# Tuning a minibinder against a SET domain-containing protein

The starting design is a helical minibinder of 68 residues: SSDLLQIIAQYEPSPEARREAEAELAKLSPSEQAAFLRVVKEIDASESKEFFRNMGANIRRFRERRRQ

Its target is a SET domain-containing protein, possibly just one domain of it: MSNFIVKKKSSIHGIGIFTEQYIKKNAVFYEVPTDVISNVSKPNWAHIGKNMWVSDEKILNYINHSCDSNSRLDISDLPKLIAKRFIKSGEEITVDYNDTEKNGKKVPCNCKTKNCRKHFLRII

Predicted complex (target, then binder):
């Protein structure tokens, strides 16, 4: 289990998810529970493919967007978080919402990364 | 570097292996430690079990190659 990822105040938006350990490049470090699923999009629910949306109030609902994310949500099978690079202890875990929320609405981005696109896609 | 010490603590379960890795790390200059950290960051999760199990040997090997 992924006991080392925790909720904390985010400099990006609201509450974010942070790691308390180093995470290896390409590690699967969180398997998203799929016991709360809908076939209709809902605010703050994550798209996991095949017209399915998941709510995970422990971790996934608090993963913030970054245009230069350190992680990705893999939805090719059961949904999981995968490190795109070695992630340092103390870093905020981020994903690029545009990878999976392709039918979302365009909202302003405050990820503050060098090549920020200024907007990203999410269900509102 | 403090990152490498924390990585050793996280991945070296044996007290003996941890002490060996820390001793080898202490033999690296700060610039060598930064270079070794870059190597560590590129190790893929699929290959990481063997790499991190032998951190002391990997640090020693890295030092020997760079100084030859």
């Amino acid at each position: 289990m992924s006991n080392f990822i925790v909720k904390k105040k985010s400099s990006i938006h609201g509450i974010g998810i942070f790691t308390e350990q180093y995470i290896k490049k390409n590690a699967v470090f969180y398997e998203v529970p799929t016991d709360v699923i809908s076939n209709v999009s809902k605010p703050n629910w994550a798209h996991i493919g095949k017209n399915m949306w998941v709510s995970d109030e422990k971790i996934l609902n608090y993963i913030n967007h970054s245009c230069d994310s350190n992680s990705r949500l893999d939805i090719s099978d059961l949904p999981k978080l995968i490190a795109k690079r070695f992630i340092k202890s103390g870093e905020e875990i981020t994903v690029d919402y545009n990878d999976t929320e392709k039918n979302g609405k365009k909202v302003p981005c405050n990820c503050k990364t060098k090549n920020c696109r200024k907007h990203f896609l999410r269900i509102i | 570097s403090s990152d490498l010490l924390q990585i050793i603590a996280q991945y070296e379960p044996s007290p003996e292996a941890r002490r060996e890795a820390e001793a080898e790390l202490a033999k690296l200059s700060p610039s060598e430690q930064a270079a070794f950290l870059r190597v560590v960051k590129e190790i893929d999760a699929s290959e990481s079990k063997e790499f991190f199990r032998n951190m002391g040997a990997n640090i020693r090997r890295f030092r020997e190659r760079r100084r030859q």

The binder's first helix lies against target Gln21, Tyr22, Lys24 and Phe86, with binder Asp3 forming a salt bridge to target Lys88. Helices 3 and 4 and the loop between them meet target Phe86 and the stretch from Lys24 to Ala27. All structures and effects here come from comparing computer predictions, not from measurements.

## 1. A45Q/S48E

In helix 4, binder Ala45 touches target Ala27 and shares a backbone hydrogen bond with Lys25, while binder Ser48 hydrogen-bonds to target Lys24. How does A45Q/S48E change binding?

It is predicted to erode binding, and no reliable pose emerges. The longer side chains may crowd this close approach, though neither can be blamed alone.

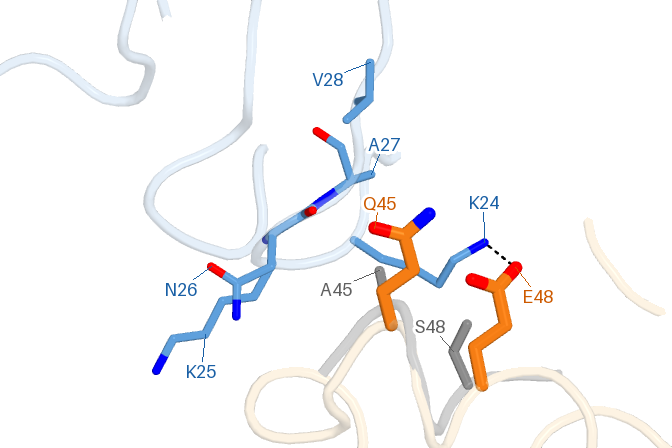
A45Q/S48E beside target Lys24 to Val28, with old side chains gray, new ones orange and target residues blue. Only one of the repeated predictions is pictured each time, with dashes for its possible hydrogen bonds; the discussion ignores those that don't recur across predictions.

## 2. I43T

Binder Ile43, in the loop, only grazes target Lys25. Is I43T worth synthesizing for tighter binding?

No, it is predicted to bind worse, and its placement becomes uncertain. So faint a contact hardly explains this; perhaps isoleucine supports the loop's shape.

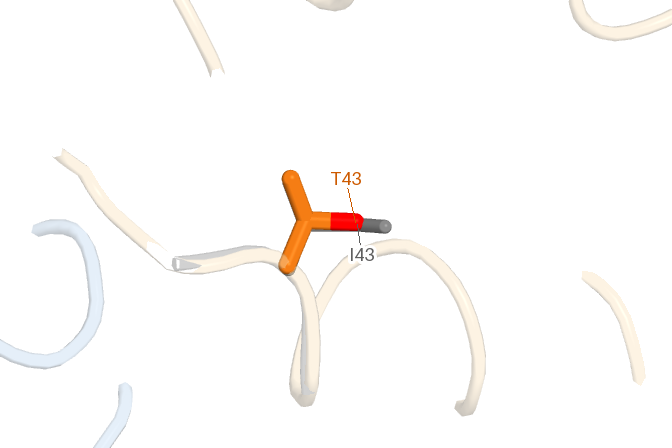
I43T, with no target residue near enough to draw.

## 3. D44S

Binder Asp44, also in the loop, rests against target Asn26 and hydrogen-bonds to it. Should D44S count as a gain-of-binding variant?

No, it loses binding in the prediction and finds no dependable pose. Serine, shorter and uncharged, may be unable to replace the carboxylate's bond.

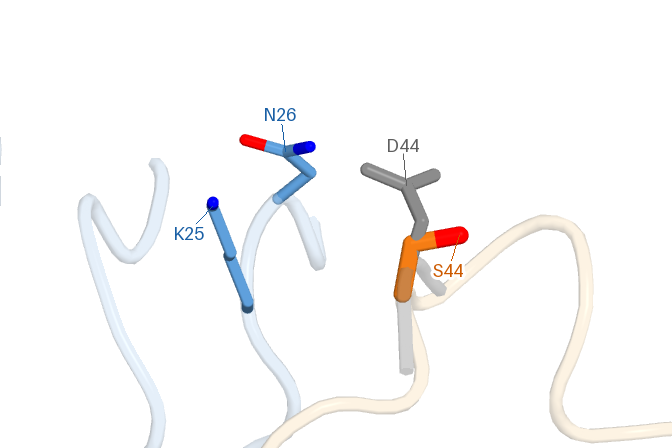
D44S beside target Lys25 and Asn26.

## 4. Q6Y/E42K

Binder Gln6 in helix 1 hydrogen-bonds to target Tyr22, and binder Glu42 in helix 3 forms a salt bridge with target Lys25. Does Q6Y/E42K tend to improve or spoil binding?

It tends to spoil predicted binding, leaving the pose unclear. Two facing lysines would plausibly repel, but the bulky tyrosine could also contribute.

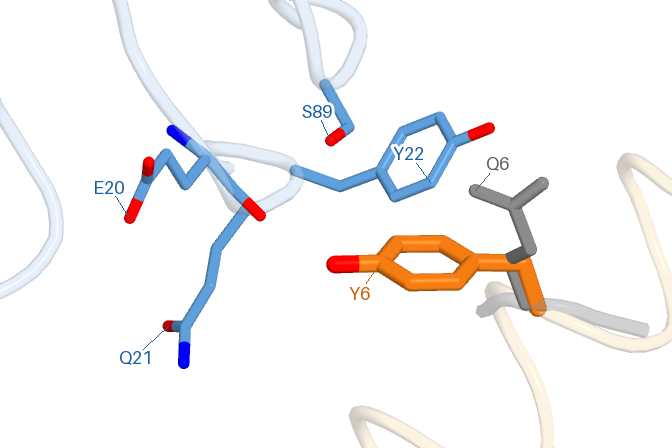
Q6Y, laid onto the earlier design's pose, near target Glu20, Gln21, Tyr22 and Ser89.

## 5. K41M

Binder Lys41 in helix 3 leans on target Phe86, close to target Lys88. Would K41M outcompete the running best, still the starting design?

Yes, the prediction suggests it would, and it becomes the running best. Methionine keeps the Phe86 contact, so the gain probably comes from removing repulsion between positive charges.

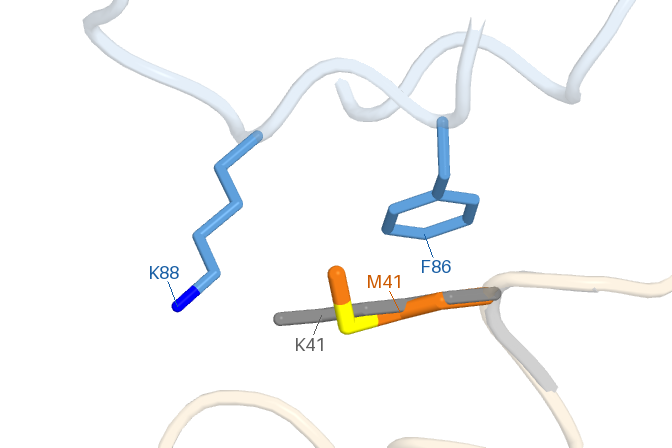
K41M beside target Phe86 and Lys88.

## 6. Y11F

In the running best, binder Tyr11 in helix 1 touches target Lys24 and hydrogen-bonds to the backbone of Tyr22. Does Y11F compromise binding?

It doesn't; predicted binding strengthens, and the swap is kept. The hydrogen bond goes, but the ring now lies against both target residues. Better packing apparently outweighs the hydroxyl.

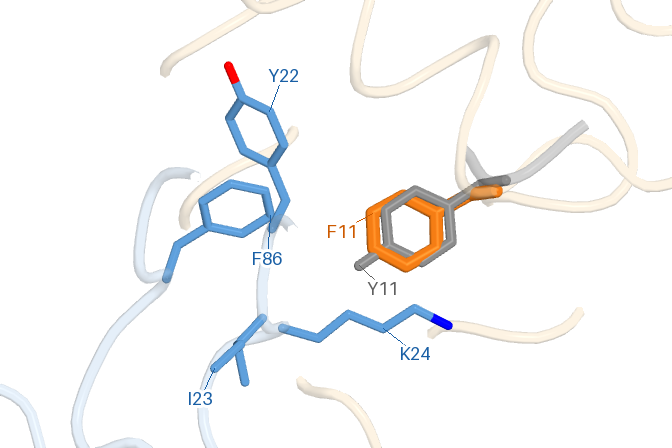
Y11F among target Tyr22, Ile23, Lys24 and Phe86.

## 7. F11L

Binder Phe11 now contacts target Tyr22 and Lys24. What does F11L do to binding?

It erodes modelled binding, so phenylalanine stays. Leucine retains Lys24 but loses Tyr22, although binder Gln6 regains its hydrogen bond to that tyrosine. Spanning both residues may take a broad ring.

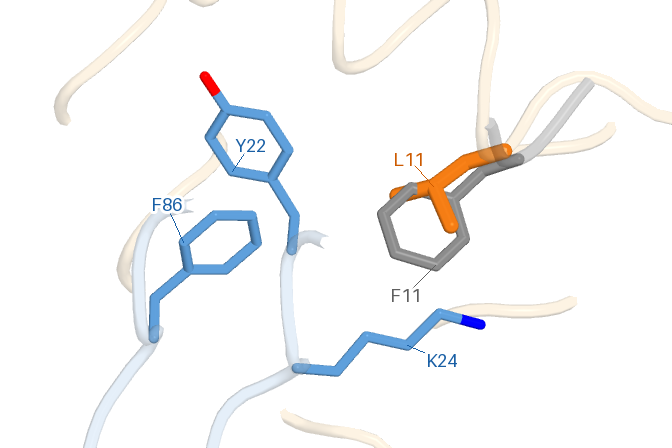
F11L near target Tyr22, Lys24 and Phe86.

## 8. M41E/A45D/S48P

Binder Met41 touches target Phe86, binder Ala45 meets target Lys24, Lys25 and Ala27, and binder Ser48 hydrogen-bonds to Lys24. Is M41E/A45D/S48P worth making for tighter binding?

No, it is expected to bind worse and is set aside. Glu41 keeps the Phe86 contact and Asp45 adds a salt bridge to Lys24, but Pro48 makes no lasting contact. Proline, which lacks the hydroxyl and can distort a helix, is a suspect, though it is not tested alone.

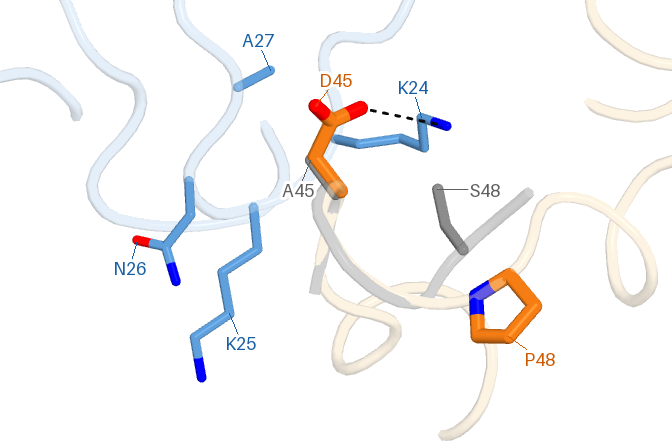
A45D/S48P beside target Lys24 to Ala27.

## 9. D44K

Binder Asp44 still hydrogen-bonds to target Asn26. Is D44K a gain-of-binding variant?

No, the predicted loss is large, with no trustworthy pose. Lysine probably forfeits that bond while bringing positive charge toward target Lys24 and Lys25, which could explain why it costs more than serine.

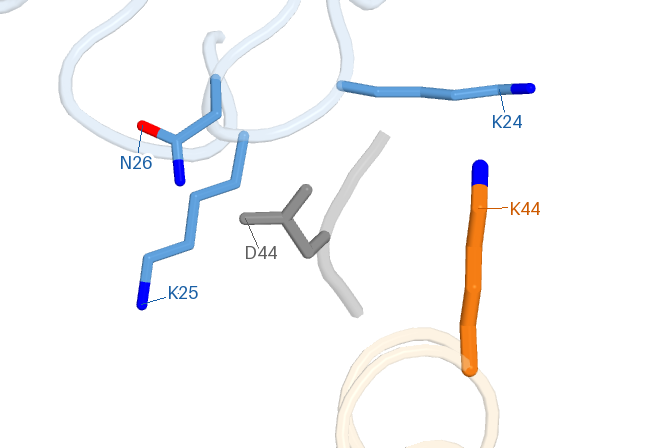
D44K, laid onto the earlier design's pose, near target Lys24, Lys25 and Asn26.

## 10. F52Y/I59M

In helix 4, binder Phe52 rests on target Lys24, while binder Ile59 has no regular target contact. Is F52Y/I59M likely to improve or spoil binding?

It is predicted to improve it, and both swaps carry forward. Tyr52 still touches Lys24 and Met59 stays unengaged, so the contacts do not explain the gain.

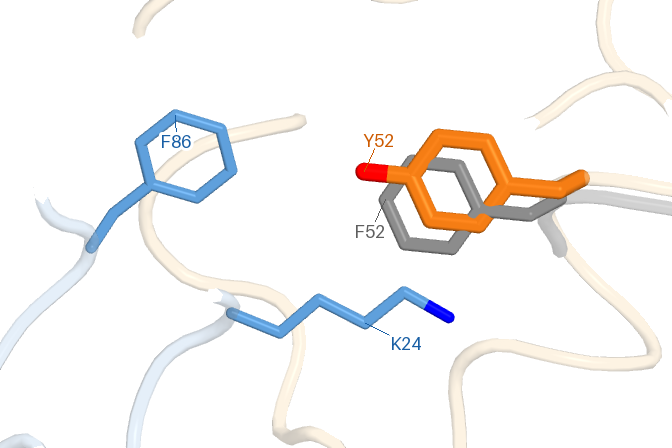
F52Y near target Lys24 and Phe86.

## 11. E12A/M41E/A45D

Binder Glu12, in a loop, has no stable target contact. Binder Met41 touches target Phe86, and binder Ala45 meets target Lys24, Lys25 and Ala27. Would E12A/M41E/A45D outcompete the running best?

Yes, as modelled it plausibly would, and all three swaps are kept. Ala12 remains uninvolved, Glu41 holds Phe86, and Asp45 adds a salt bridge to Lys24, which binder Tyr52 no longer touches. Acidic groups may suit this lysine-rich surface, though no single swap earns the credit. Two of these swaps also appear in step 8, deepening suspicion of the proline there.

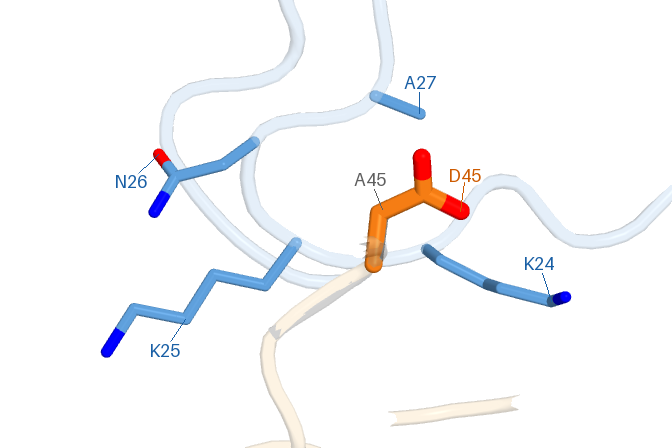
A45D beside target Lys24 to Ala27.

## 12. I7A

Binder Ile7 in helix 1 nestles against target Tyr22 and Phe86. Does I7A compromise binding?

Yes, predicted binding is compromised. Alanine loses Tyr22 and only brushes Phe86, probably leaving hydrophobic space unfilled.

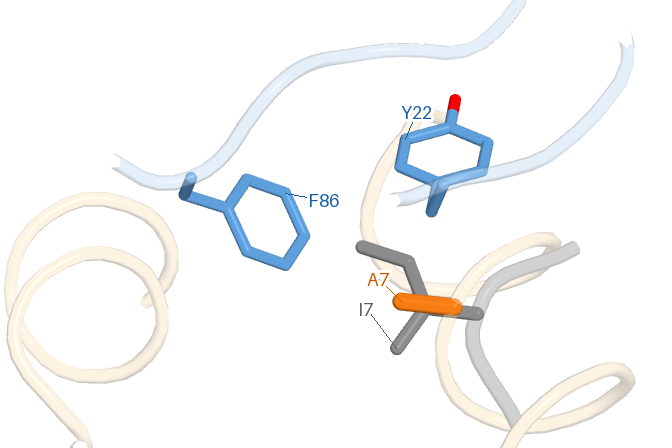
I7A beside target Tyr22 and Phe86.

## 13. F11W

Binder Phe11 lies against target Tyr22 and Lys24. How does F11W change binding?

It leaves predicted binding about as is, so phenylalanine stays. Tryptophan additionally reaches target Ile23 and Phe86, and binder Tyr52 returns to Lys24, but binder Asp45 loses its salt bridge. The gains and the loss may cancel.

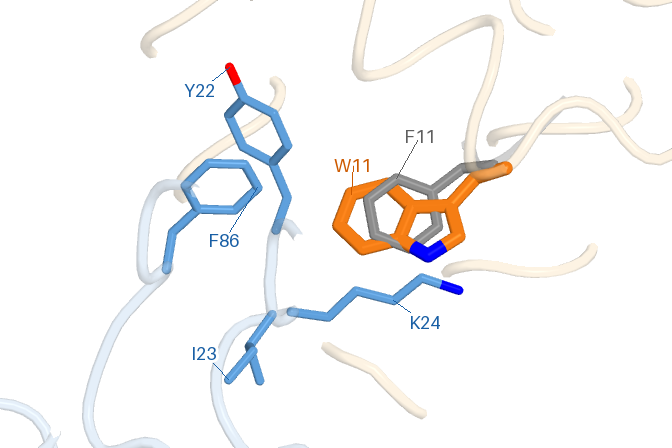
F11W among target Tyr22, Ile23, Lys24 and Phe86.

## 14. Q10L

Binder Gln10 in helix 1 touches target Gln21 and Tyr22, hydrogen-bonding to the latter's backbone. Is Q10L worth synthesizing for tighter binding?

No, it is predicted to bind far worse and cannot be placed reliably. Leucine's side chain cannot make that hydrogen bond, which may help position the helix.

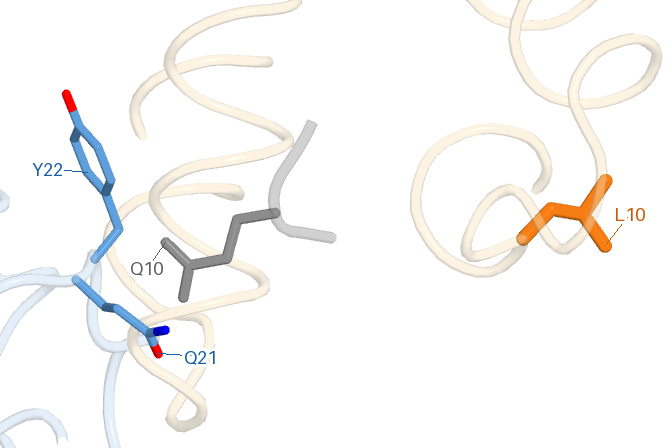
Q10L, laid onto the earlier design's pose, beside target Gln21 and Tyr22.

## 15. V40W

Binder Val40 in helix 3 sits against target Phe86. Should V40W be considered a gain-of-binding variant?

No, computed binding falls sharply. Trp40 keeps the Phe86 contact and gains a backbone hydrogen bond with target Lys24, but that lysine loses its salt bridge to binder Asp45 and its hydrogen bond to binder Ser48. The large ring seems to disturb this network.

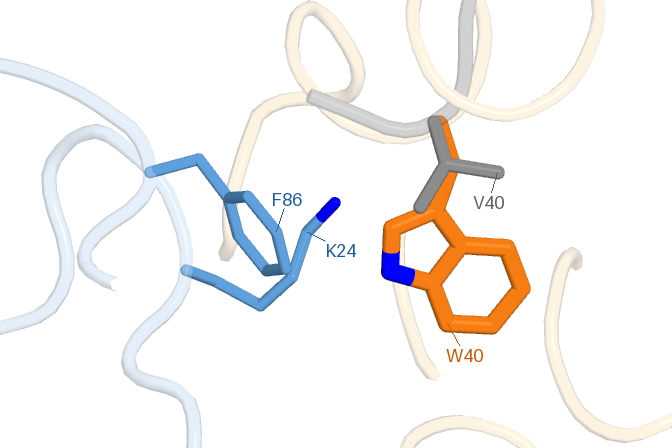
V40W near target Lys24 and Phe86.

## 16. I7Y

Binder Ile7 still contacts target Tyr22 and Phe86. Does I7Y tend to improve or spoil binding?

It is predicted to spoil it badly. Tyrosine touches both rings and binder Gln6 gains a hydrogen bond to Tyr22, but binder Asp3 lets go of Tyr22 and binder Val40 of Phe86. The extra bulk probably displaces these neighbors.

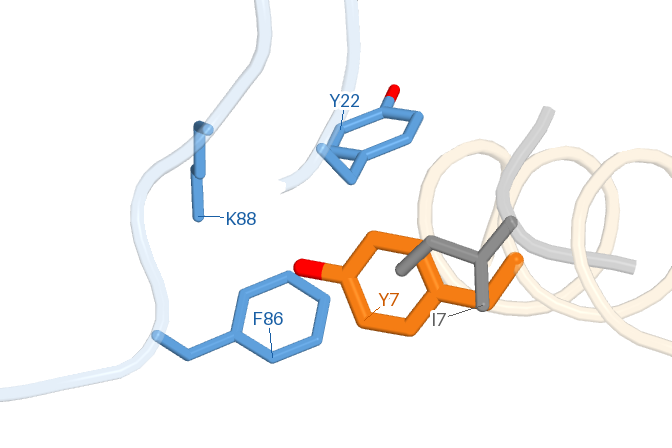
I7Y near target Tyr22, Phe86 and Lys88.

## What this target wants

The best design overall comes from step 11: SSDLLQIIAQFAPSPEARREAEAELAKLSPSEQAAFLRVVEEIDDSESKEFYRNMGANMRRFRERRRQ

It carries Y11F/E12A/K41E/A45D/F52Y/I59M and is predicted to bind far better than the start, with a confidently modelled interface.

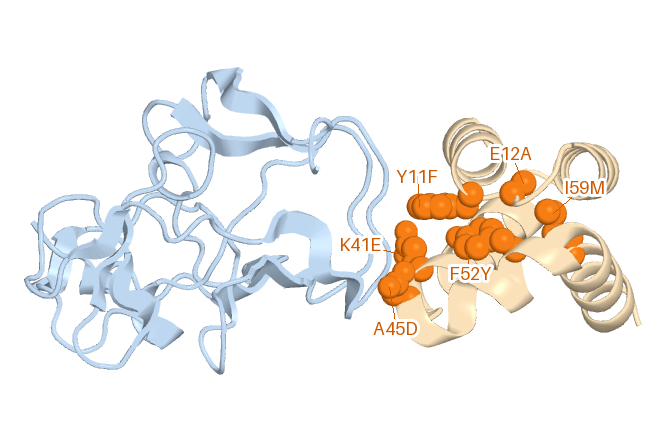
The final complex, with the target pale blue, the binder pale orange and side chains that differ from the start as orange spheres.

Around target Tyr22 and Phe86, the predictions favor hydrophobic side chains of fitting size. On the binder, that means isoleucine over alanine or tyrosine at 7, and valine over tryptophan at 40. Position 11 does best with an aromatic ring lacking a hydroxyl, phenylalanine and tryptophan faring about equally.

They also favor keeping the polar partners: binder Gln10 for the backbone of target Tyr22, Asp44 for target Asn26, and probably Ser48 for target Lys24. Binder Ile43 is preferred to threonine despite its slight contact. Acidic binder residues at 3, 42 and 45 pair with target Lys88, Lys25 and Lys24, respectively, though none of these pairs is tested alone. Binder position 41 accepts methionine or, alongside other swaps, glutamate.

The predictions disfavor positive charge near the target's lysines, bulk that disrupts neighboring contacts, and probably proline at binder position 48.